# Side-chain swaps in a minibinder against a DUF3127 domain-containing protein

The target was a DUF3127 domain-containing protein from Prevotellaceae.

Target sequence: MQLELQGQTIPNEKIIDEDTTLVIVGLNFEPGARWQFMYNGFKISMIVKDDALMQKINEGERFGKGDAIKVKLRRIQRYNKDYRTYENKSYKIIEFYEHVIPQKPLDMFKNEQ

Starting binder sequence: SEDDENPWFLLEDRKGEVATVRMPAKKPSAEVVAKYQRVQREGRAAGLSGYEMAEEFVRVLRQ

Predicted complex (target, then binder):
Amino acid sequence: MQLELQGQTIPNEKIIDEDTTLVIVGLNFEPGARWQFMYNGFKISMIVKDDALMQKINEGERFGKGDAIKVKLRRIQRYNKDYRTYENKSYKIIEFYEHVIPQKPLDMFKNEQ
Amino acid sequence: SEDDENPWFLLEDRKGEVATVRMPAKKPSAEVVAKYQRVQREGRAAGLSGYEMAEEFVRVLRQ
């Protein structure tokens, strides 16, 4: 069911492409494997197929958990009529720009309590 | 498996400098996510560095 707002039909899905920075929280170098990232405070998962990123891995660049990558991220959003808002449903890296290693990560891991 | 992976939150300033905070919980609450988004928004508006925003996020979480 689509909701009408101010005389316009609300599309069920839309695609948003955005330059953004992701944190690697789970990685797997096997072709077709899913990686896990932090995006805007949420943990997300996607298959990583970007040729430039895979080339850097093949050339020996070391990627680790807690590193960041600057990318163009494609999000498919779906309208959730119960909350009257769009929600991100799937993600794809469509362009890789840069691998960034934070200089001084802060660790709130439970051992610091 | 992903069961062992605690999340990392990224704070990025207007200059593109990044800092991360590794969380002790595997699934941050909606309250933690909201605090992160607020610190990111307000810290960028105040001109804080990525590291200063990360320190502010830690401080907010420990309140």
């Amino acid at each position: 069911m689509q909701l009408e707002l101010q005389g316009q039909t609300i599309p069920n899905e839309k695609i948003i492409d955005e330059d953004t920075t992701l944190v690697i929280v789970g990685l797997n170098f096997e072709p077709g494997a899913r990686w896990q990232f932090m995006y805007n405070g949420f943990k997300i998962s996607m298959i990583v197929k970007d040729d430039a990123l895979m080339q850097k891995i093949n050339e020996g660049e070391r990627f680790g958990k807690g590193d960041a990558i600057k990318v163009k991220l494609r999000r498919i959003q779906r309208y959730n009529k119960d909350y009257r808002t769009y929600e991100n449903k799937s993600y794809k890296i469509i362009e890789f720009y840069e691998h960034v290693i934070p200089q001084k990560p802060l660790d709130m891991f439970k051992n610091e309590q | 498996s992903e069961d062992d992976e605690n999340p990392w939150f990224l704070l990025e300033d207007r200059k593109g400098e990044v800092a991360t905070v590794r969380m002790p919980a595997k699934k941050p609450s909606a309250e933690v996510v909201a605090k992160y988004q607020r610190v990111q928004r307000e810290g960028r508006a105040a001109g804080l560095s990525g590291y200063e925003m990360a320190e502010e996020f830690v401080r907010v979480l420990r309140q």

None of these binders was made or assayed, and all structures and binding effects are computed predictions.

## T20->E + R22->W

The verdict on T20->E + R22->W was a predicted loss against the baseline, here the starting design. Both positions lay in the binder's second strand and formed backbone hydrogen bonds with the target's tail, T20 to L106 and R22 to L106 and M108. T20 also rested on target P102, and R22 formed a salt bridge with target D107, which tryptophan cannot do. The mutant could not be placed reliably and was dropped.

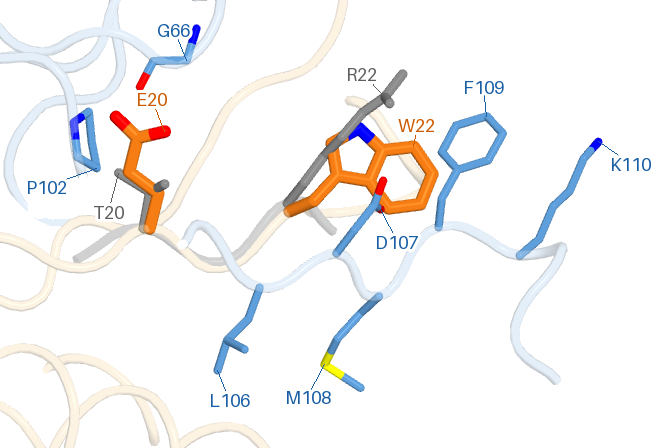
T20->E + R22->W laid onto the earlier pose near target P102, L106 and D107, with old side chains gray, new ones orange and target residues blue. Each close-up shows one of several predicted models, with close polar atoms joined by dashes; the text follows the consensus of the predictions, so the two can differ.

## E5->M + P7->V

Against the target, E5->M + P7->V was predicted to perform far better than the baseline. Binder loop residue E5 had grazed target K43, and methionine made no lasting contact. In the first strand, V7 lay against target M38 as proline had. Binder K26 gained a backbone hydrogen bond to target K43, while binder P24 left target M108. Valine suits a strand better than proline, which may have helped, although neither swap was tested alone. This mutant became the baseline.

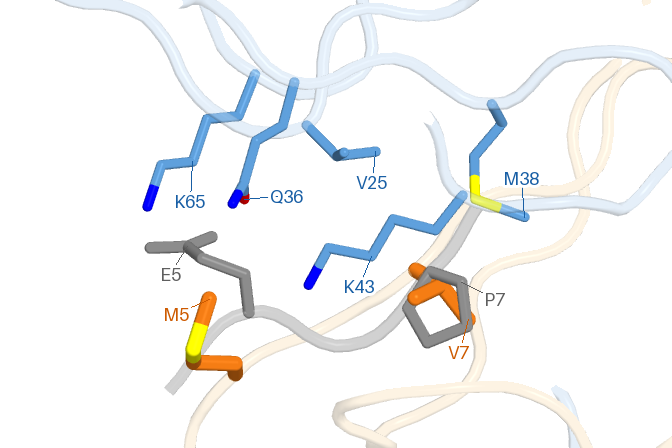
E5->M + P7->V with target Q36, M38 and K43.

## A54->R

Placed in the baseline, A54->R shifted predicted binding favorably. Alanine in the binder's second helix had scarcely reached target L106. Arginine packed against that leucine and hydrogen-bonded to the backbone of target K104, so its long stem and polar tip probably both contributed. Binder Y51 traded contact with target L106 for a hydrogen bond to target Q103, and binder F9 left target M38. The swap was carried forward.

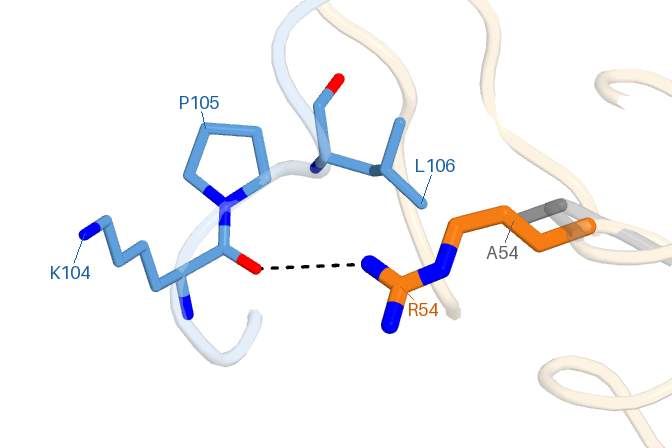
A54->R with target K104, P105 and L106.

## E2->D

Under E2->D, the modelled interaction with the target was essentially unaffected. Neither residue held a steady target contact from this loop at the binder's N-terminus, and the swap shortened the side chain without changing its charge. The baseline kept E2.

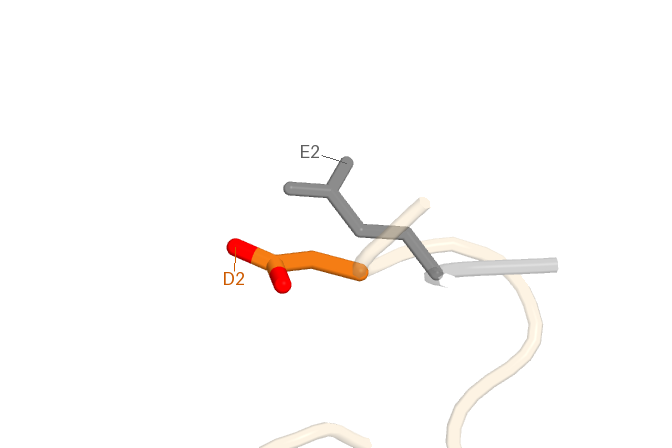
E2->D, with no target residue close enough to be drawn.

## Q37->K

With Q37->K, the modelled complex seemed far more loosely bound. From the binder's first helix, glutamine had packed against target N40 and hydrogen-bonded to its backbone. Lysine only brushed target N40 and F42. A neutral amide apparently fitted this loop in a way that a longer, charged side chain could not. The swap was rejected.

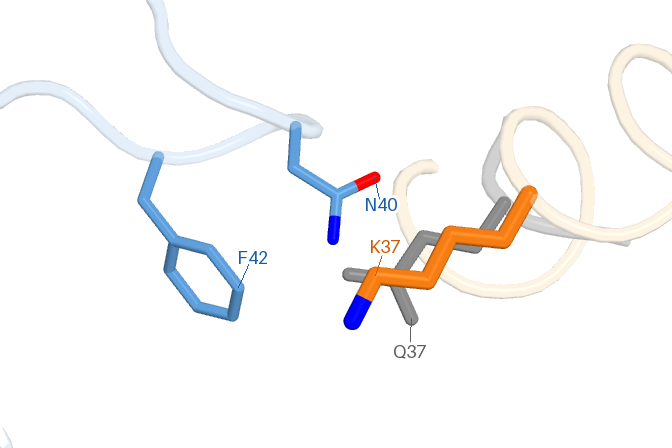
Q37->K with target N40 and F42.

## M23->N + Q37->K

For M23->N + Q37->K, the verdict was a large predicted loss. Binder M23, in the second strand, had made only marginal contact with target M108, and Q37 had supplied the hydrogen bond to target N40. No dependable binding pose emerged. Since Q37->K was already damaging alone, the effect of asparagine remained unknown. Neither swap was kept.

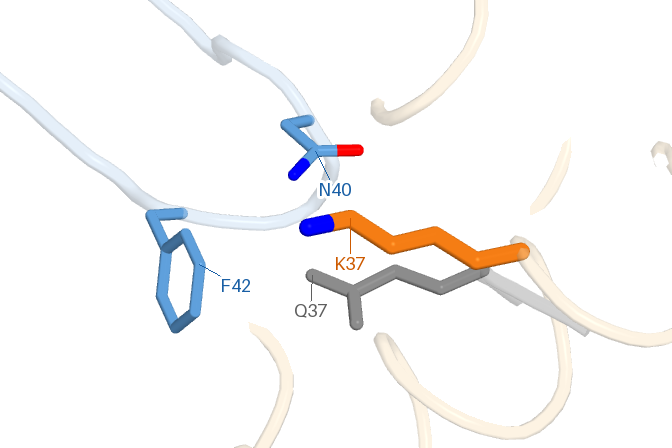
Q37->K laid onto the earlier pose beside target N40 and F42.

## W8->R

The W8->R mutant was predicted to perform far worse than the baseline. Tryptophan in the binder's first strand had covered target V23, V25, K65 and G66, whereas the mutant found no convincing pose. Arginine probably failed to replace the broad ring over the valines, and it would bring a positive charge near target K65. W8 was retained.

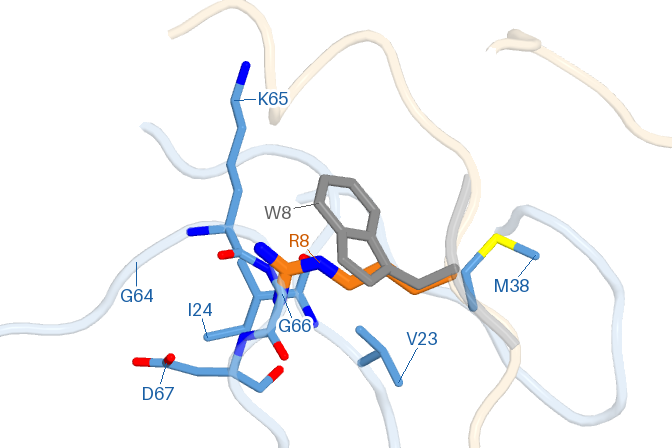
W8->R laid onto the earlier pose near target V23, K65 and G66.

## L10->N + R22->K

Introducing L10->N + R22->K shifted predicted binding very unfavorably and left the pose uncertain. Binder L10, in the first strand, had packed against target T21 and V23, a surface likely to suit asparagine poorly. At binder position 22, lysine kept the charge but lacked the forked guanidinium group that had paired with target D107. The effects could not be separated, and both swaps were discarded.

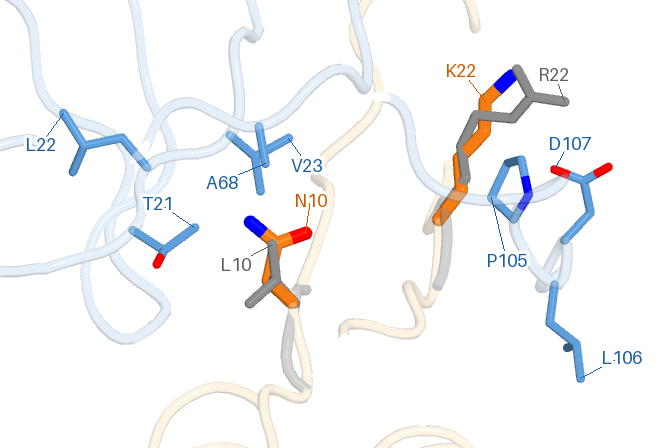
L10->N + R22->K laid onto the earlier pose near target T21, V23 and D107.

## L10->V + K26->Q + L61->F

Under L10->V + K26->Q + L61->F, the modelled interaction was disfavored. Each binder position kept its partners: V10 met target T21 and V23, Q26 in a loop held the backbone hydrogen bond to target K43, and F61 in the second helix met target M108. Binder F57 also reached that methionine. These contacts did not explain the decline, and the baseline stood.

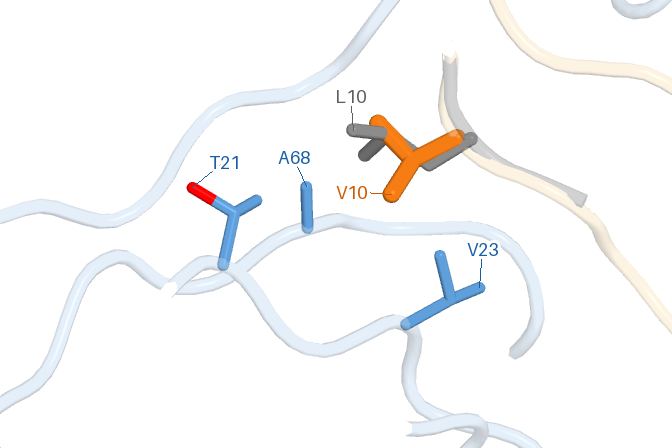
L10->V with target T21, V23 and A68.

## D4->H + L11->F + A30->L

With D4->H + L11->F + A30->L, the modelled complex seemed more tightly bound. None of these binder positions had steadily contacted the target. Afterwards, H4 in the N-terminal loop grazed target Q36 and K43, L30 in the first helix grazed target F42, and F11 in the first strand still had no steady partner.

Binder V21 gained contact with target L106, while binder R22, Y51 and V58 lost contacts with target P105, Q103 and L106, respectively. This mixed picture offered no clear cause for the gain. All three swaps entered the baseline.

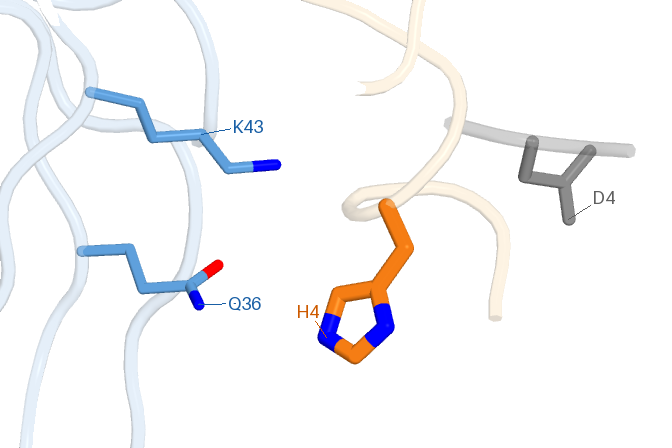
D4->H near target Q36 and K43, with the old binder laid onto the new pose.

## W8->Y + P28->H + R54->A

The verdict on W8->Y + P28->H + R54->A was a predicted loss. Binder Y8 still covered target V23, V25 and G66 but no longer K65. Loop residue P28 had skimmed target M38 and G41, and histidine hydrogen-bonded to the G41 backbone. Binder A54 touched target L106 but gave up the bond to target K104. Among other shifts, binder V21 left target L106 and M108. Undoing the helpful A54->R swap plausibly contributed, and the mutant was set aside.

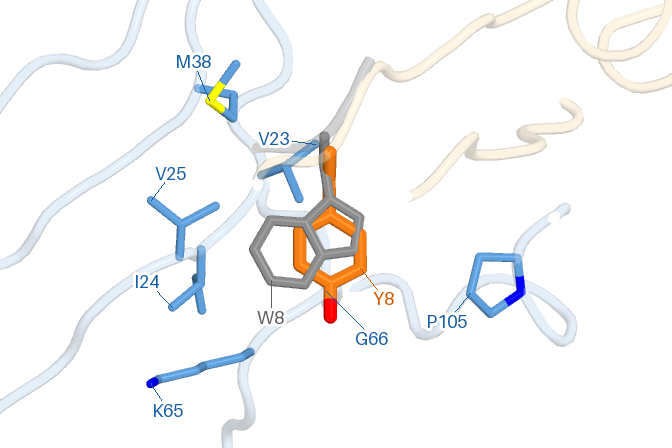
W8->Y with target V23, V25, K65 and G66.

## V21->K

Against the target, V21->K was predicted to do far worse than the baseline. Valine in the binder's second strand had packed against target L106 and M108, while lysine made no stable contact. Its binder neighbors T20 and R22 lost their backbone hydrogen bonds to target L106, and the salt bridge to target D107 disappeared. A charge in this hydrophobic spot appeared to loosen the strand pairing around it. V21 stayed.

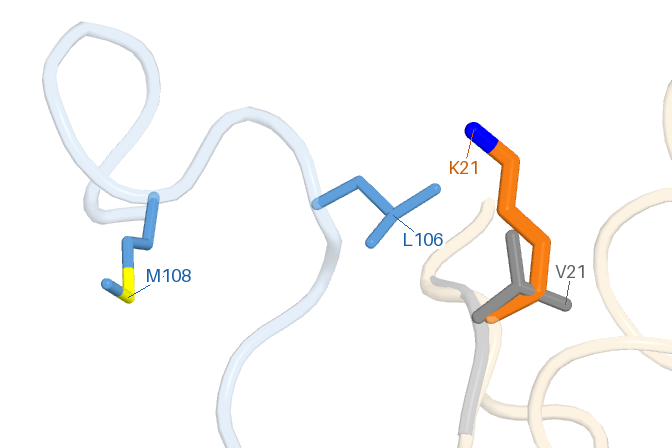
V21->K with target L106 and M108.

## E12->I + R22->L + Y51->F

In the baseline, E12->I + R22->L + Y51->F moved predicted binding sharply in the unfavorable direction. Binder E12, in the first strand, had hydrogen-bonded to target T21 and formed a salt bridge with target K70, whereas isoleucine merely grazed K70. Binder L22 kept the backbone pairing but lost the salt bridge to target D107. Binder F51 left target K104 and only skimmed Q103. Binder G16 and R54 also lost hydrogen bonds. Removing these polar interactions together probably caused the decline, and no swap was kept.

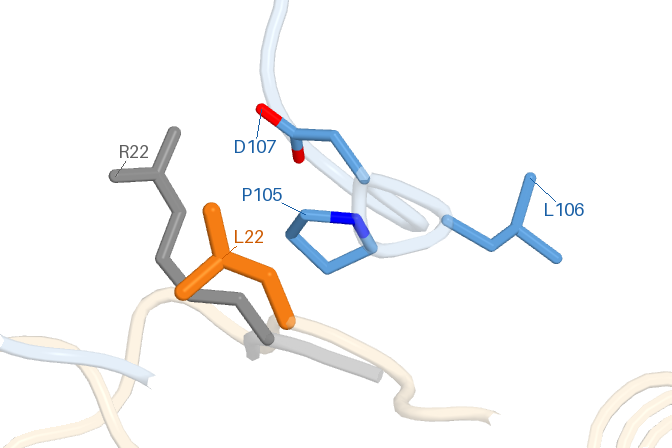
R22->L with target P105, L106 and D107.

## Y36->E + Q37->M + Y51->I

Under Y36->E + Q37->M + Y51->I, the computed interaction was strongly disfavored, and no reliable pose was found. From the binder's first helix, Y36 had lain against target N40 and G41, with Q37 bonded to the N40 backbone. Binder Y51 had rested on target K104. The mutant removed both rings and the amide, any of which could have mattered. The baseline was unchanged.

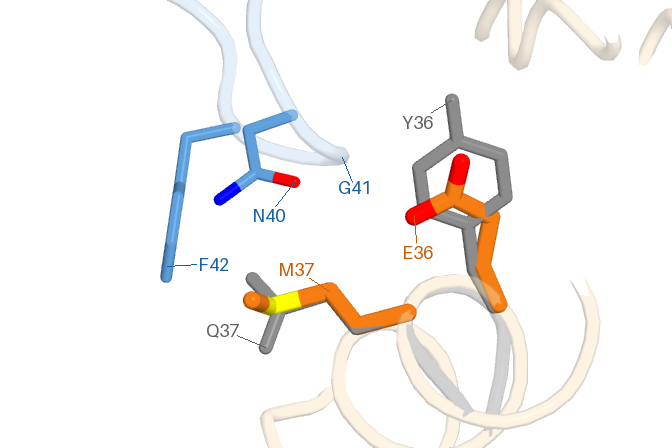
Y36->E + Q37->M laid onto the earlier pose beside target N40, G41 and F42.

## E12->D + P28->A

With E12->D + P28->A, the modelled complex seemed more loosely bound. Binder D12 kept the hydrogen bond to target T21 but not the salt bridge to target K70, possibly because aspartate was too short. Binder A28 lost proline's faint contacts. Binder K26 and R54 also lost their hydrogen bonds to target K43 and K104, so the cause may have extended beyond the salt bridge. Both swaps were rejected.

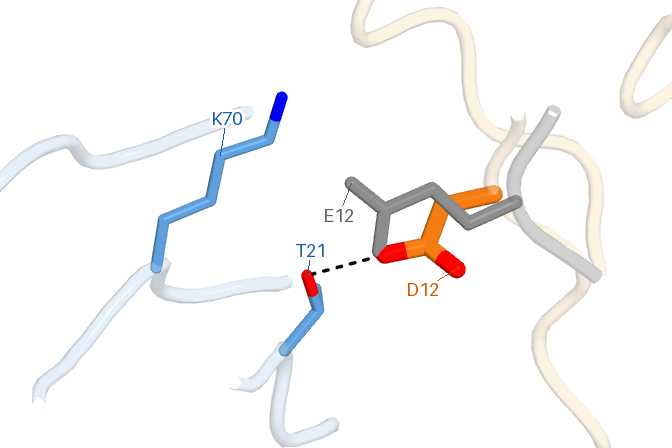
E12->D with target T21 and K70.

## F9->I

For F9->I, the verdict was a large predicted loss. Phenylalanine in the binder's first strand had packed against target G41, while isoleucine hardly touched target G41 or M38. Glycine leaves its backbone exposed, and a flat ring probably covered it better than a shorter, branched side chain. Hydrophobicity alone seemed insufficient, and F9 was retained.

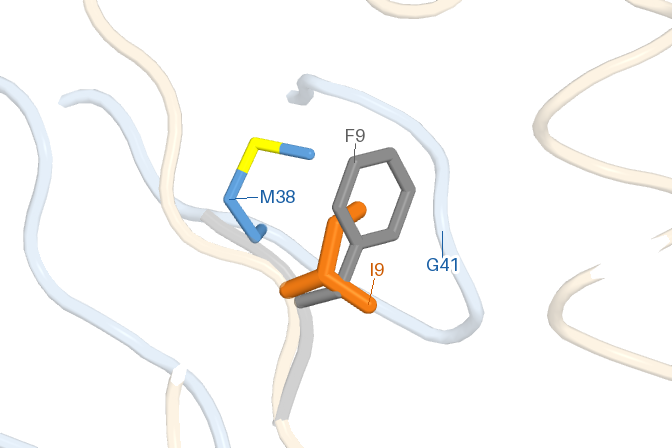
F9->I with target M38 and G41.

## T20->A + Q37->S + Y51->T

The T20->A + Q37->S + Y51->T mutant was predicted to perform far worse than the baseline and could not be positioned with confidence. The swaps shortened binder side chains that had met target P102, N40 and K104, respectively. Serine may have been too short to reproduce glutamine's hydrogen bond, but its share of the loss was not isolated. The mutant was dropped.

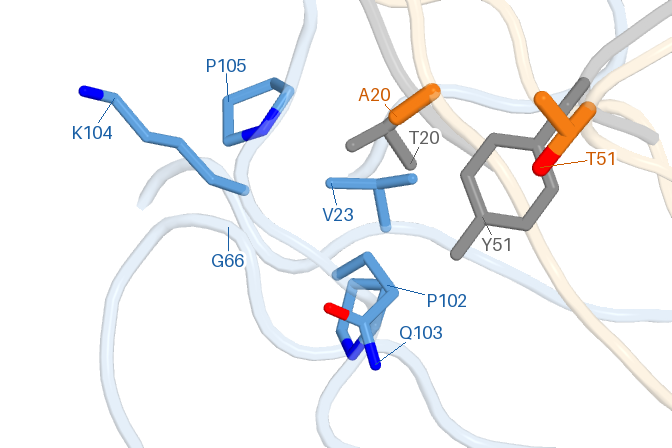
T20->A + Y51->T with target P102, Q103 and K104.

## L10->S

Placed in the baseline, L10->S shifted predicted binding very unfavorably, leaving no trustworthy pose. Small, polar serine presumably could not replace binder L10 against target T21 and V23. This agreed with the earlier mutants, in which the pose was lost with asparagine but survived with valine, although both had accompanied other swaps. L10 stayed.

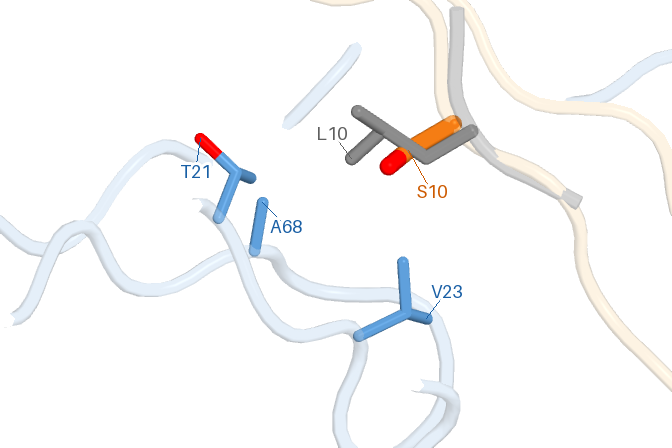
L10->S with target T21, V23 and A68.

## Final design and target preferences

The best design carried D4->H + E5->M + P7->V + L11->F + A30->L + A54->R. It had a confidently modelled interface and was predicted to bind far better than the starting design.

Final binder sequence: SEDHMNVWFLFEDRKGEVATVRMPAKKPSLEVVAKYQRVQREGRAAGLSGYEMREEFVRVLRQ

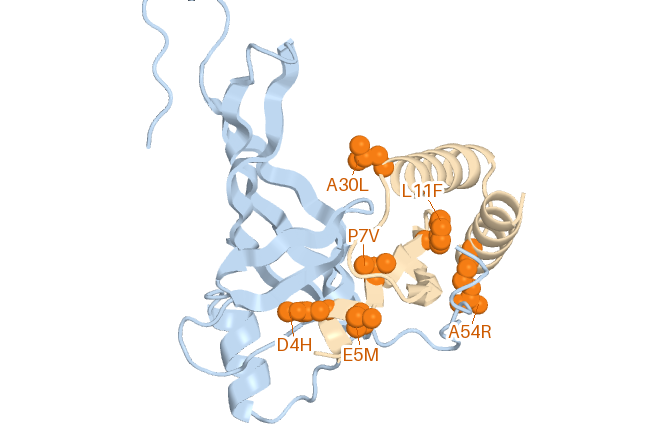
The final complex, with the target pale blue, the binder pale orange and side chains that differ from the start as orange spheres.

Along the binder's first strand, the predictions favored a large aromatic at position 8 over target V23 and V25, a ring at 9 against target G41, and leucine at 10 against target T21 and V23. In the first helix, they favored glutamine at 37 for the backbone of target N40. At the target's tail, they favored a hydrophobic residue at binder position 21 against target L106 and M108, flanked by backbone pairing from positions 20 and 22, and arginine at 54 to reach the target K104 backbone.

Support was less direct for binder V7 against target M38, the salt bridges from binder E12 and R22 to target K70 and D107, and the packing of binder T20, Y36 and Y51, because these positions changed only in combination.

The predictions argued most clearly against a positive charge at binder positions 8, 21 or 37, a small polar residue at 10, and an aliphatic replacement for the ring at 9.